Editing a nanobody against an Xre family transcriptional regulator

The target was a DNA-binding Xre family transcriptional regulator from Actinomycetes, possibly a single domain of it: MVELDYVWHLREIMAERGMFSTAELRPLLAARGVDLSPSQVYRLVVDKPERLSLRTLMALLDILGCAMHDLIEPLPARTVGE

The starting nanobody, numbered sequentially and not by an antibody scheme, was: QVQLQESGGGLVQAGGSLRLSCAASGRTDSIYVVGWFRQAPGTEREFVAAIEWNDGKAYYADSVKGRFTISIDKAKNTVYLQMNSLKPEDTAVYYCAAKREPWADVGWQYWGQGTQVTVSS

Here is the predicted structure of the unmutated complex.
């Protein structure tokens, strides 16, 4: 049985585009109909989300110009039994 | 409260190299990240590279990956941009910028005056 975890690469992808604050991301999300508060965007950037709407996901991919696997990277399962 | 001064610009032939310096002064103990931006006449300023002050993690725009290297000498409060394999498209005024707050709703706060890089074919 394989169990996958994931890495959330949003900060790294944003940094590669010179985006080091929510100030750059919030207006771009809003332009795509995703209206998040500053604190919601902050959590999206600094936390690893356990839930994410597909609308928000698609907006992020469009803003960042990246593939889904660039943003959410599945991790291979560790050895079974530990 | 942070002042940035760029140096090292100049004229270079395509394929050549330059090293830019960004000397930081003032309240440098609060810097989170230093970045390089560039602007050619009639264009918007574009991101080139950035480095996190404390852990040295570097980031690069796709257009410069593999050709440019950003580094930091914290003892000298100076960030360097080593530019190799220069192309005419790299011609621009290069600006150093710094940011104090990680991931806050505040953009880049401090900017230098810029240094001209001209790459001739």

All structures and changes in binding described here were predicted by computation, and none was measured.

Mutant 1. Changing Tyr59 to Ala in CDR2 of the nanobody gave a poorer predicted binder. The tyrosine had rested against Ala15 and Glu16 in a target helix and against Phe20 in the adjoining loop. The mutant could not be placed on the target with confidence. A methyl group presumably could not cover the surface that the ring had spanned. The starting design remained the parent sequence, on which the next edit was made.

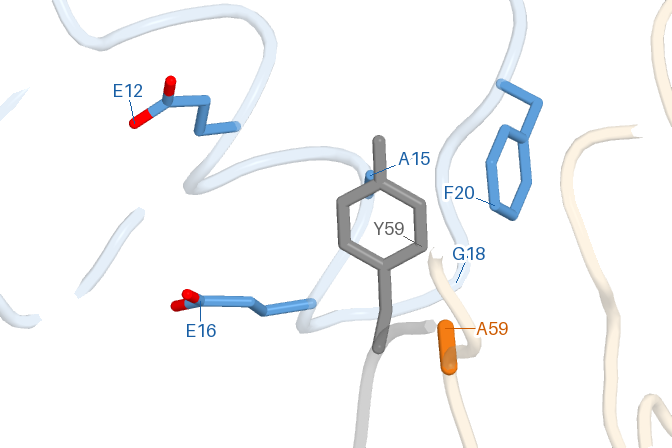
Tyr59 to Ala near target Ala15, Glu16 and Phe20, with the old side chain gray, the new one orange and the target's residues blue. Throughout, dashed lines are the polar contacts of just the one model drawn; only those that persist from model to model count as bonds in the text.

Mutant 2. Ala104 to Thr, in CDR3, was expected to enhance affinity. Alanine had made a backbone-to-backbone hydrogen bond with target Thr22, and threonine kept it while its backbone also bonded to the Thr22 side chain. The backbone of binder Asp105 gained a bond to Thr22 too, and binder Tyr32 met target Phe20, although binder Trp103 and Val106 lost contacts with target Ser21. Since the new bonds came from the backbone, the branched side chain may have worked by shaping the loop. This mutant became the parent sequence.

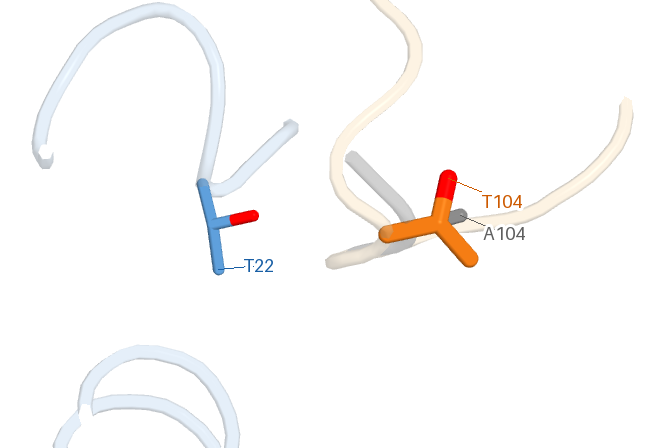
Ala104 to Thr beside target Thr22.

Mutant 3. With Trp108 changed to Glu in CDR3, the nanobody came out far behind in the prediction. Tryptophan had lain against target Phe20 and donated a hydrogen bond to the backbone of target Gly18. Glutamate has neither a broad nonpolar face nor a side-chain donor, which may explain why no reliable binding mode emerged. Trp108 was kept.

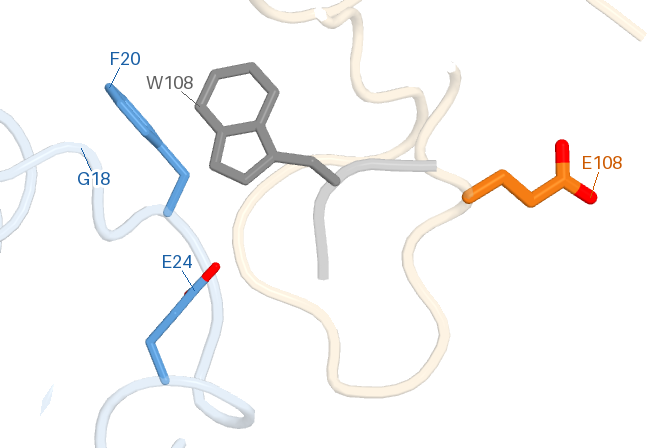
Trp108 to Glu, laid onto the parent's pose, with target Gly18, Phe20 and Glu24.

Mutant 4. The edit Thr104 to Tyr was expected to hurt. Threonine had been hydrogen-bonded through its backbone to target Thr22, whereas tyrosine only brushed that residue and target Tyr42. Binder Trp103 regained target Ser21, but binder Tyr32 left target Phe20. Both alanine and threonine had allowed the backbone pairing, so the ring was probably too bulky for this close approach. The edit was dropped.

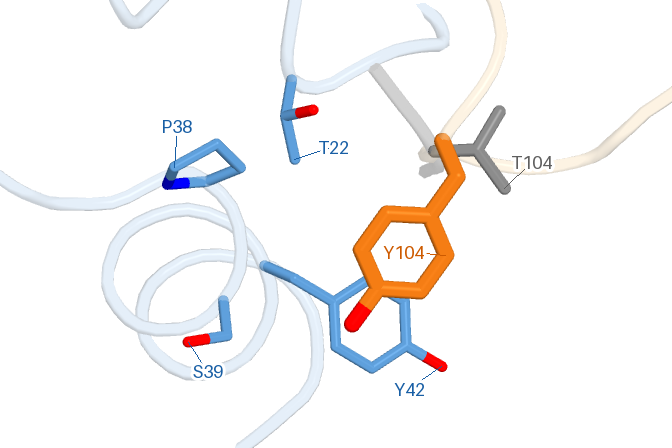
Thr104 to Tyr among target Thr22, Pro38, Ser39 and Tyr42.

Mutant 5. Replacing Trp108 with Thr made a much poorer predicted binder. Where tryptophan had engaged target Gly18 and Phe20, the mutant had no dependable modelled position. Threonine is uncharged and can donate a hydrogen bond, yet it fared badly as glutamate had. The shared problem therefore seemed to be loss of the large indole ring and its reach. The parent sequence was unchanged.

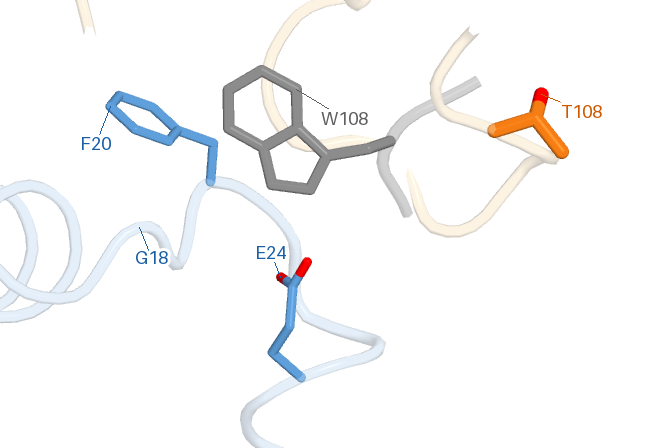
Trp108 to Thr, superimposed on the parent's pose, near target Gly18, Phe20 and Glu24.

Mutant 6. Three edits, Tyr59 to Asn, Thr104 to Pro and Gly107 to Ser, were together expected to reduce affinity sharply. No trustworthy complex was obtained. Asparagine removed the ring that had covered target Ala15, Glu16 and Phe20, and proline, which lacks a backbone NH, could have disturbed the pairing with target Thr22. Gly107, in CDR3, had only grazed target Ser21 and Ala23. The effects could not be separated, and none of the edits was retained.

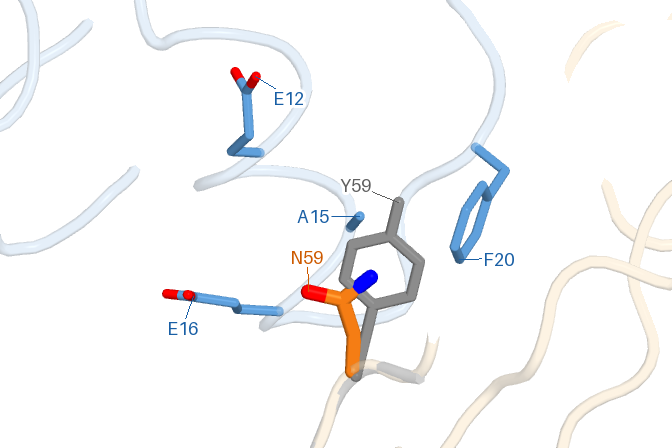
Tyr59 to Asn, laid onto the parent's pose, with target Glu12, Ala15, Glu16 and Phe20.

Mutant 7. Val33 to Ser in CDR1, Ala50 to Pro in CDR2 and Asp105 to Phe in CDR3 put the nanobody far behind in the prediction. Val33 and Ala50 had both touched target Phe20, while Asp105 had hydrogen-bonded to target Thr22 and Ala23 and formed a salt bridge with target Arg26. The mutant's placement was uncertain. A polar group beside the phenyl ring, a proline in a strand or the loss of the carboxylate could each have contributed. All three edits were discarded.

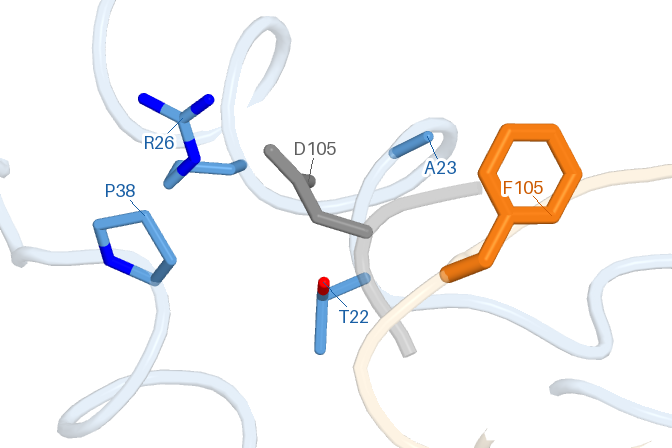
Asp105 to Phe, placed in the parent's pose, near target Thr22, Ala23, Arg26 and Pro38.

Mutant 8. Combining Tyr59 to Met with the CDR3 edits Glu101 to Ala and Gly107 to Leu was expected to hurt greatly. Again no convincing binding mode was found. Glu101 had made only glancing contact with target Phe20, as had Gly107 with target Ser21 and Ala23, so the most substantial contacts at stake were those of Tyr59. Flexible methionine may have been a poor substitute for a flat ring, though leucine could also have crowded the loop. The parent sequence stood.

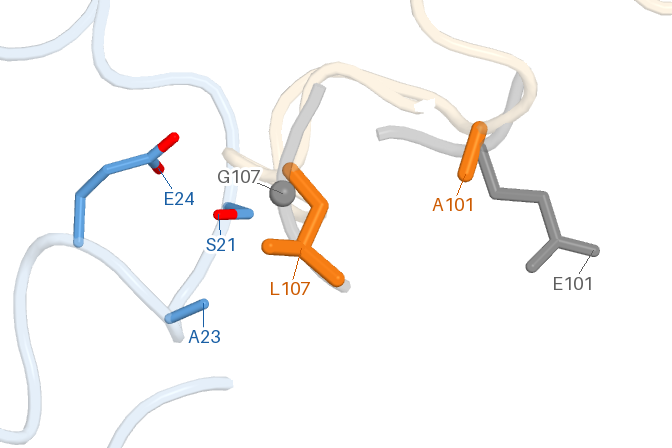
Gly107 to Leu and Glu101 to Ala, laid onto the parent's pose, with target Ser21, Ala23 and Glu24.

Mutant 9. On its own, Gly107 to Asp was expected to reduce affinity. Glycine had sat lightly against target Ser21 and Ala23, and aspartate brought a negative charge close to target Glu24. Binder Trp103 also lost target Tyr42, and the backbone of binder Asp105 lost its bond to target Thr22. Repulsion between the carboxylates was a likely cause, perhaps along with the loss of glycine's flexibility. Gly107 stayed.

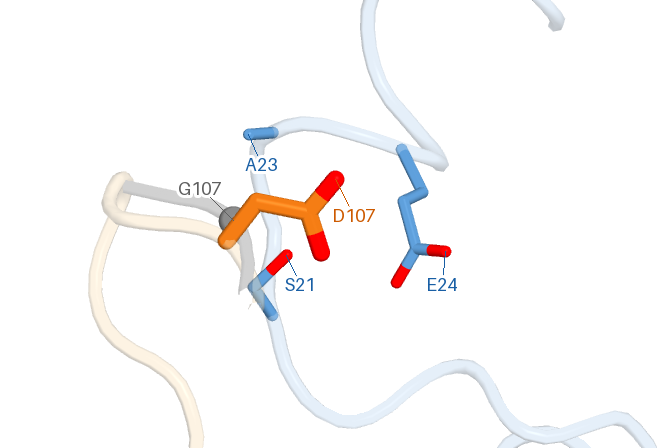
Gly107 to Asp beside target Ser21, Ala23 and Glu24.

Mutant 10. A change of Glu52 to Ile in CDR2 produced a better predicted binder. Glutamate had made no lasting contact with the target, but isoleucine settled against target Phe20. It joined binder Tyr32, Val33, Ala50, Tyr59, Lys99, Trp103 and Trp108 around that residue. A compact hydrocarbon side chain probably buried the phenyl ring more effectively than a carboxylate, which is costly to remove from water. The edit was carried forward in the new parent sequence.

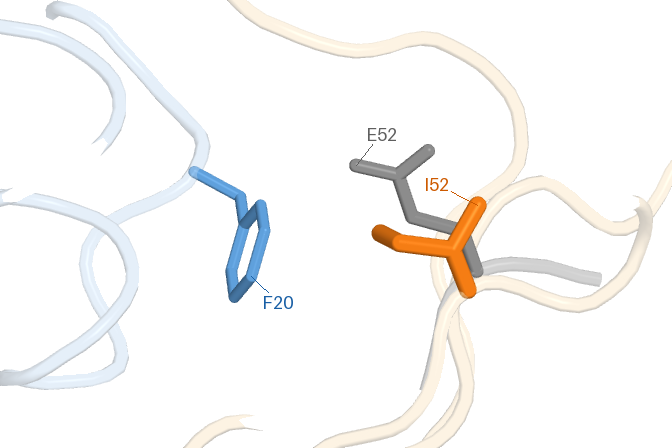
Glu52 to Ile next to target Phe20.

Mutant 11. The set of Ala58 to Thr in CDR2 with Lys99 to Leu and Arg100 to Leu in CDR3 came out ahead in the prediction. Lysine at 99 had touched target Phe20 and Ser21, and leucine touched Phe20 alone. Positions 58 and 100 had no persistent target contact before or after. The gain came even though binder Asp105 lost hydrogen bonds to target Thr22 and Ala23. A more nonpolar setting for Phe20 was a plausible reason, but no edit was isolated. All three entered the parent sequence.

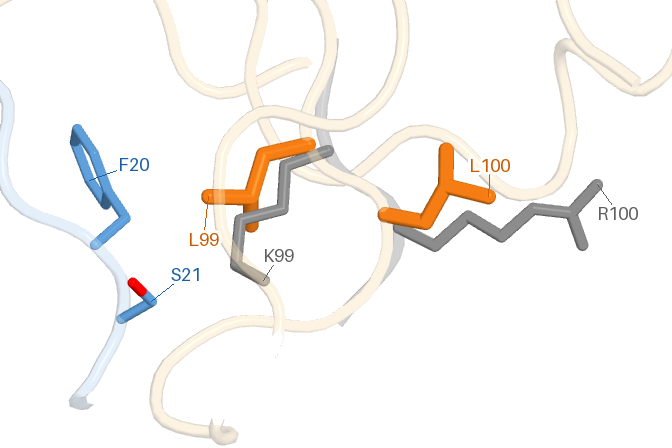
Lys99 to Leu and Arg100 to Leu, with target Phe20 and Ser21.

Mutant 12. Exchanging Tyr32 for Met in CDR1 was expected to hurt. The tyrosine had leaned on target Phe20, whereas methionine found no stable partner. Binder Tyr59 lost a hydrogen bond that it now made to target Glu12, and binder Trp103 lost target Val46. New contacts from binder Phe47 to target Glu16 and from binder Pro102 to Phe20 apparently did not compensate. Nonpolar character alone seemed insufficient at position 32, and the tyrosine was retained.

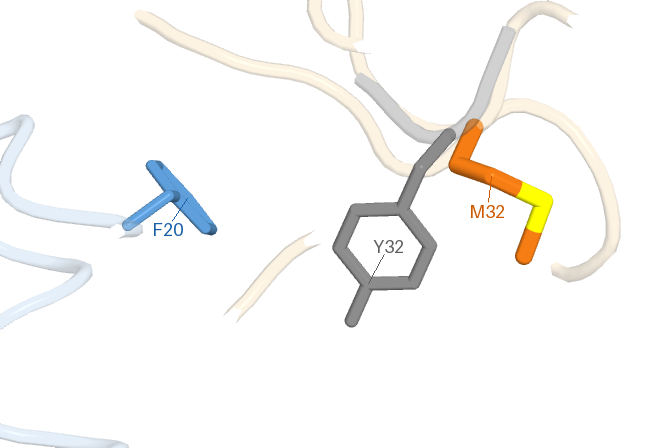
Tyr32 to Met near target Phe20.

Mutant 13. Tyr59 to Asn, joined by Pro102 to Val and Val106 to Tyr in CDR3, yielded a far poorer predicted binder. The mutant could not be reliably positioned. Tyr59 had bonded to target Glu12 and covered target Ala15, Glu16 and Phe20, while Pro102 and Val106 had only skimmed target Phe20 and Ser21, respectively. Loss of the tyrosine was a reasonable suspect, given mutant 1, but the other edits could have reshaped CDR3. The set was not adopted.

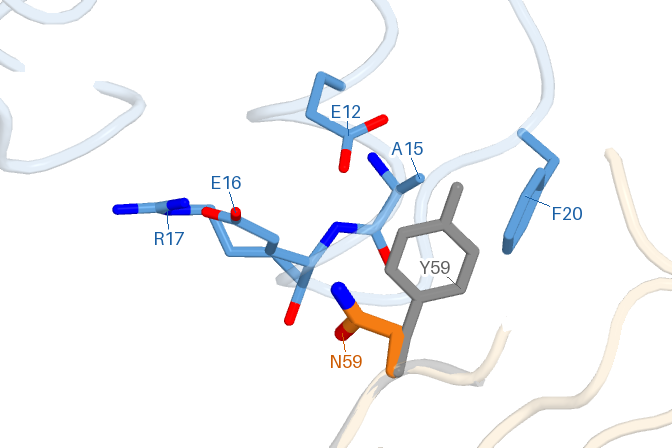
Tyr59 to Asn, superimposed on the parent's pose, with target Glu12, Ala15, Glu16, Arg17 and Phe20.

Mutant 14. Enlarging Ile52 to Tyr was expected to reduce affinity greatly. Tyrosine touched target Phe20 just as isoleucine had, but binder Tyr32 lost its contact with that ring. Binder Phe47 and Tyr59 gained packing against target Glu16 and Glu12, respectively. The larger side chain may have crowded the pocket around Phe20, although these modest shifts did not fully explain so large a setback. Ile52 remained in the parent sequence.

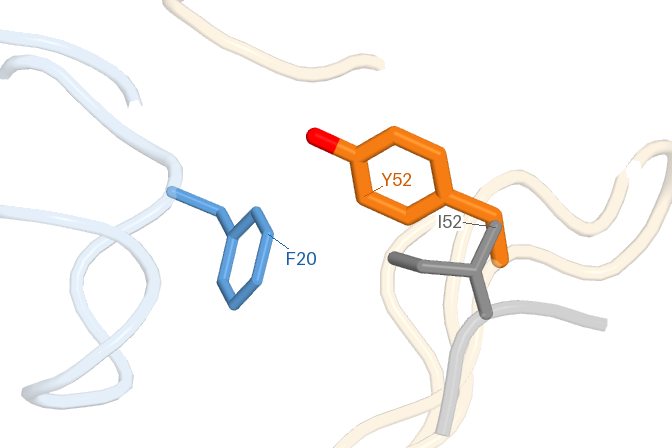
Ile52 to Tyr beside target Phe20.

Mutant 15. Lengthening Asp105 to Glu left predicted binding about the same. In this parent sequence, aspartate made only faint contact with target Thr22 and Ala23, and glutamate instead reached target Pro38. Position 105 appeared by now to be peripheral, with room for either acidic side chain. With no clear gain, the aspartate was kept.

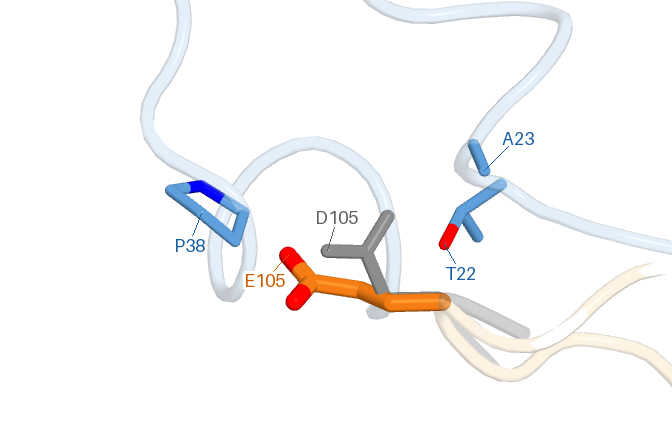
Asp105 to Glu among target Thr22, Ala23 and Pro38.

Mutant 16. When Trp103 in CDR3 was changed to Tyr, the mutant came out behind in the prediction. Tryptophan had nestled among target Arg11, Met14, Met19, Phe20, Val45 and Val46, with its backbone bonded to that of Phe20. Tyrosine kept the bond and much of the packing and added target Tyr42, but it lost both methionines. A salt bridge between binder Lys57 and target Glu12 also disappeared. The smaller ring probably filled this largely nonpolar hollow less completely, and the edit was set aside.

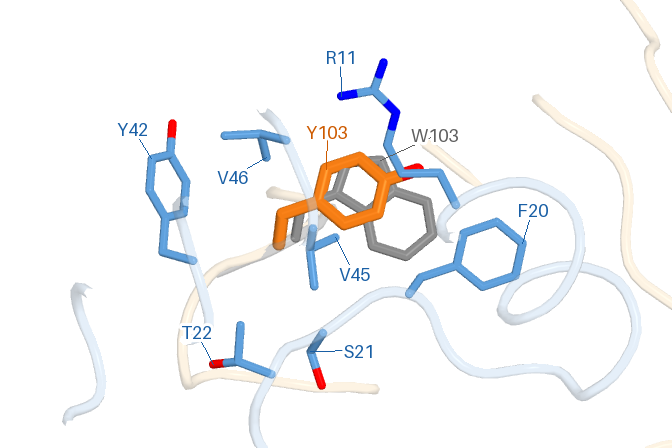
Trp103 to Tyr with target Arg11, Phe20, Ser21, Thr22, Tyr42, Val45 and Val46.

Mutant 17. Tyr32 to Phe, Tyr59 to Glu and Thr104 to Asp were jointly expected to hurt a great deal. The modelled complex was too uncertain to show new contacts. Phenylalanine preserved the kind of ring that had met target Phe20, but glutamate replaced Tyr59 with a negative charge where it had faced target Glu12 and Glu16. Aspartate altered the residue paired with target Thr22. Repulsion at position 59 was plausible but was not tested alone. The parent sequence was kept.

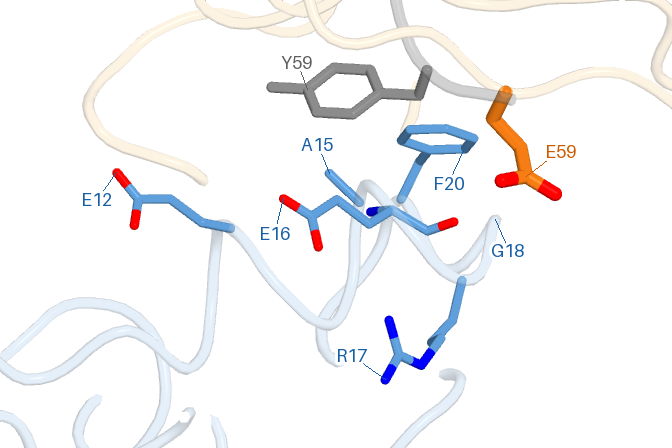
Tyr59 to Glu, laid onto the parent's pose, near target Glu12, Ala15, Glu16 and Phe20.

Mutant 18. A nanobody carrying Tyr32 to Asp, Val33 to Gly and Gly107 to Asp was a much poorer predicted binder. Both CDR1 positions lost their hold on target Phe20. Asp107 pressed against target Ser21 and Glu24, again bringing like charges together, and binder Tyr59 lost target Glu12 and Glu16. Gains elsewhere, including a salt bridge from binder Lys65 to target Glu16, did not offset this. Asp107 had been unfavorable alone, and uncovering Phe20 probably added to the cost. None of these edits was carried forward.

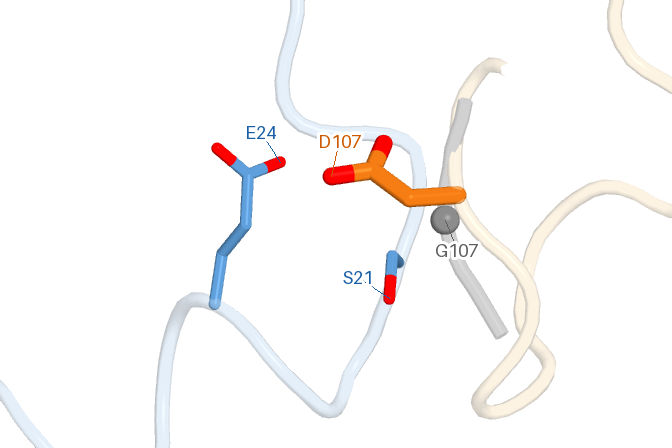
Gly107 to Asp with target Ser21 and Glu24.

Mutant 19. The single edit Leu99 to Arg fell far behind in the prediction. Leucine had simply rested on target Phe20. Arginine touched Phe20 and target Ser21 and hydrogen-bonded to the Phe20 backbone, while binder Trp103 regained Ser21 and binder Asp105 recovered its bonds to target Thr22 and Ala23. The added contacts therefore did not explain the outcome. Partly burying a charge beside the phenyl ring may have cost more than the bonds returned, which would also fit the gain when lysine was replaced in mutant 11. Leu99 was retained.

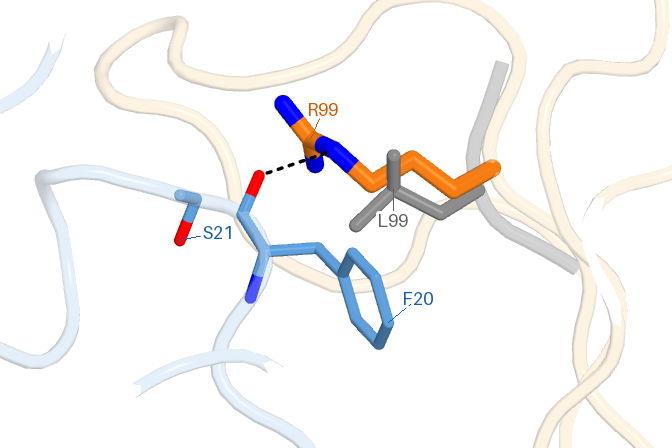
Leu99 to Arg beside target Phe20 and Ser21.

The best design overall was mutant 11, which differed from the start by Glu52 to Ile, Ala58 to Thr, Lys99 to Leu, Arg100 to Leu and Ala104 to Thr. It was a far better predicted binder than the starting nanobody, although its interface was modelled with only moderate confidence.

Its sequence was: QVQLQESGGGLVQAGGSLRLSCAASGRTDSIYVVGWFRQAPGTEREFVAAIIWNDGKTYYADSVKGRFTISIDKAKNTVYLQMNSLKPEDTAVYYCAALLEPWTDVGWQYWGQGTQVTVSS

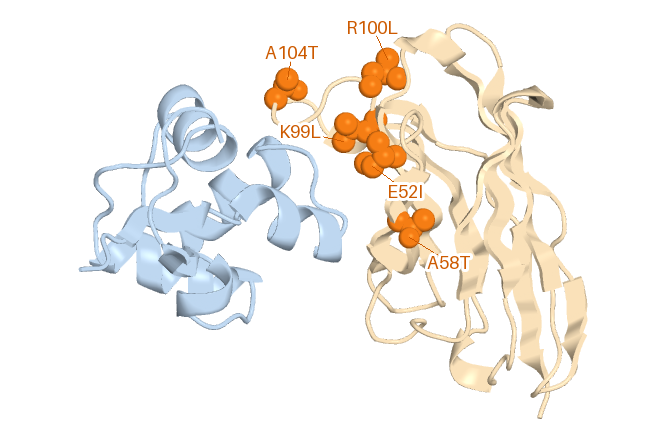
The whole final complex, with the target pale blue, the binder pale orange and the side chains that differ from the start shown as orange spheres.

Against this target, the predictions favored above all a snug, uncharged enclosure for target Phe20. The binder built it from the aromatic rings of Tyr32, Tyr59, Trp103 and Trp108, the small side chains of Val33 and Ala50, and the mid-sized aliphatic Ile52 and Leu99. Several of the rings had further roles: Trp103 lay against target Met14, Met19, Val45 and Val46, Trp108 bonded to the backbone of target Gly18, and Tyr59 covered target Ala15 and Glu16. Binder Tyr59 and Lys57 also supplied polar partners for target Glu12. At binder position 104, the predictions favored a small residue, with threonine the best tried, that let the backbone pair with target Thr22, while position 105 accepted either acidic residue. They disfavored giving up the native rings at binder positions 32, 59, 103 and 108, putting a bulky tyrosine at 52 or 104, placing arginine at 99, and introducing a negative charge at 107 next to target Glu24.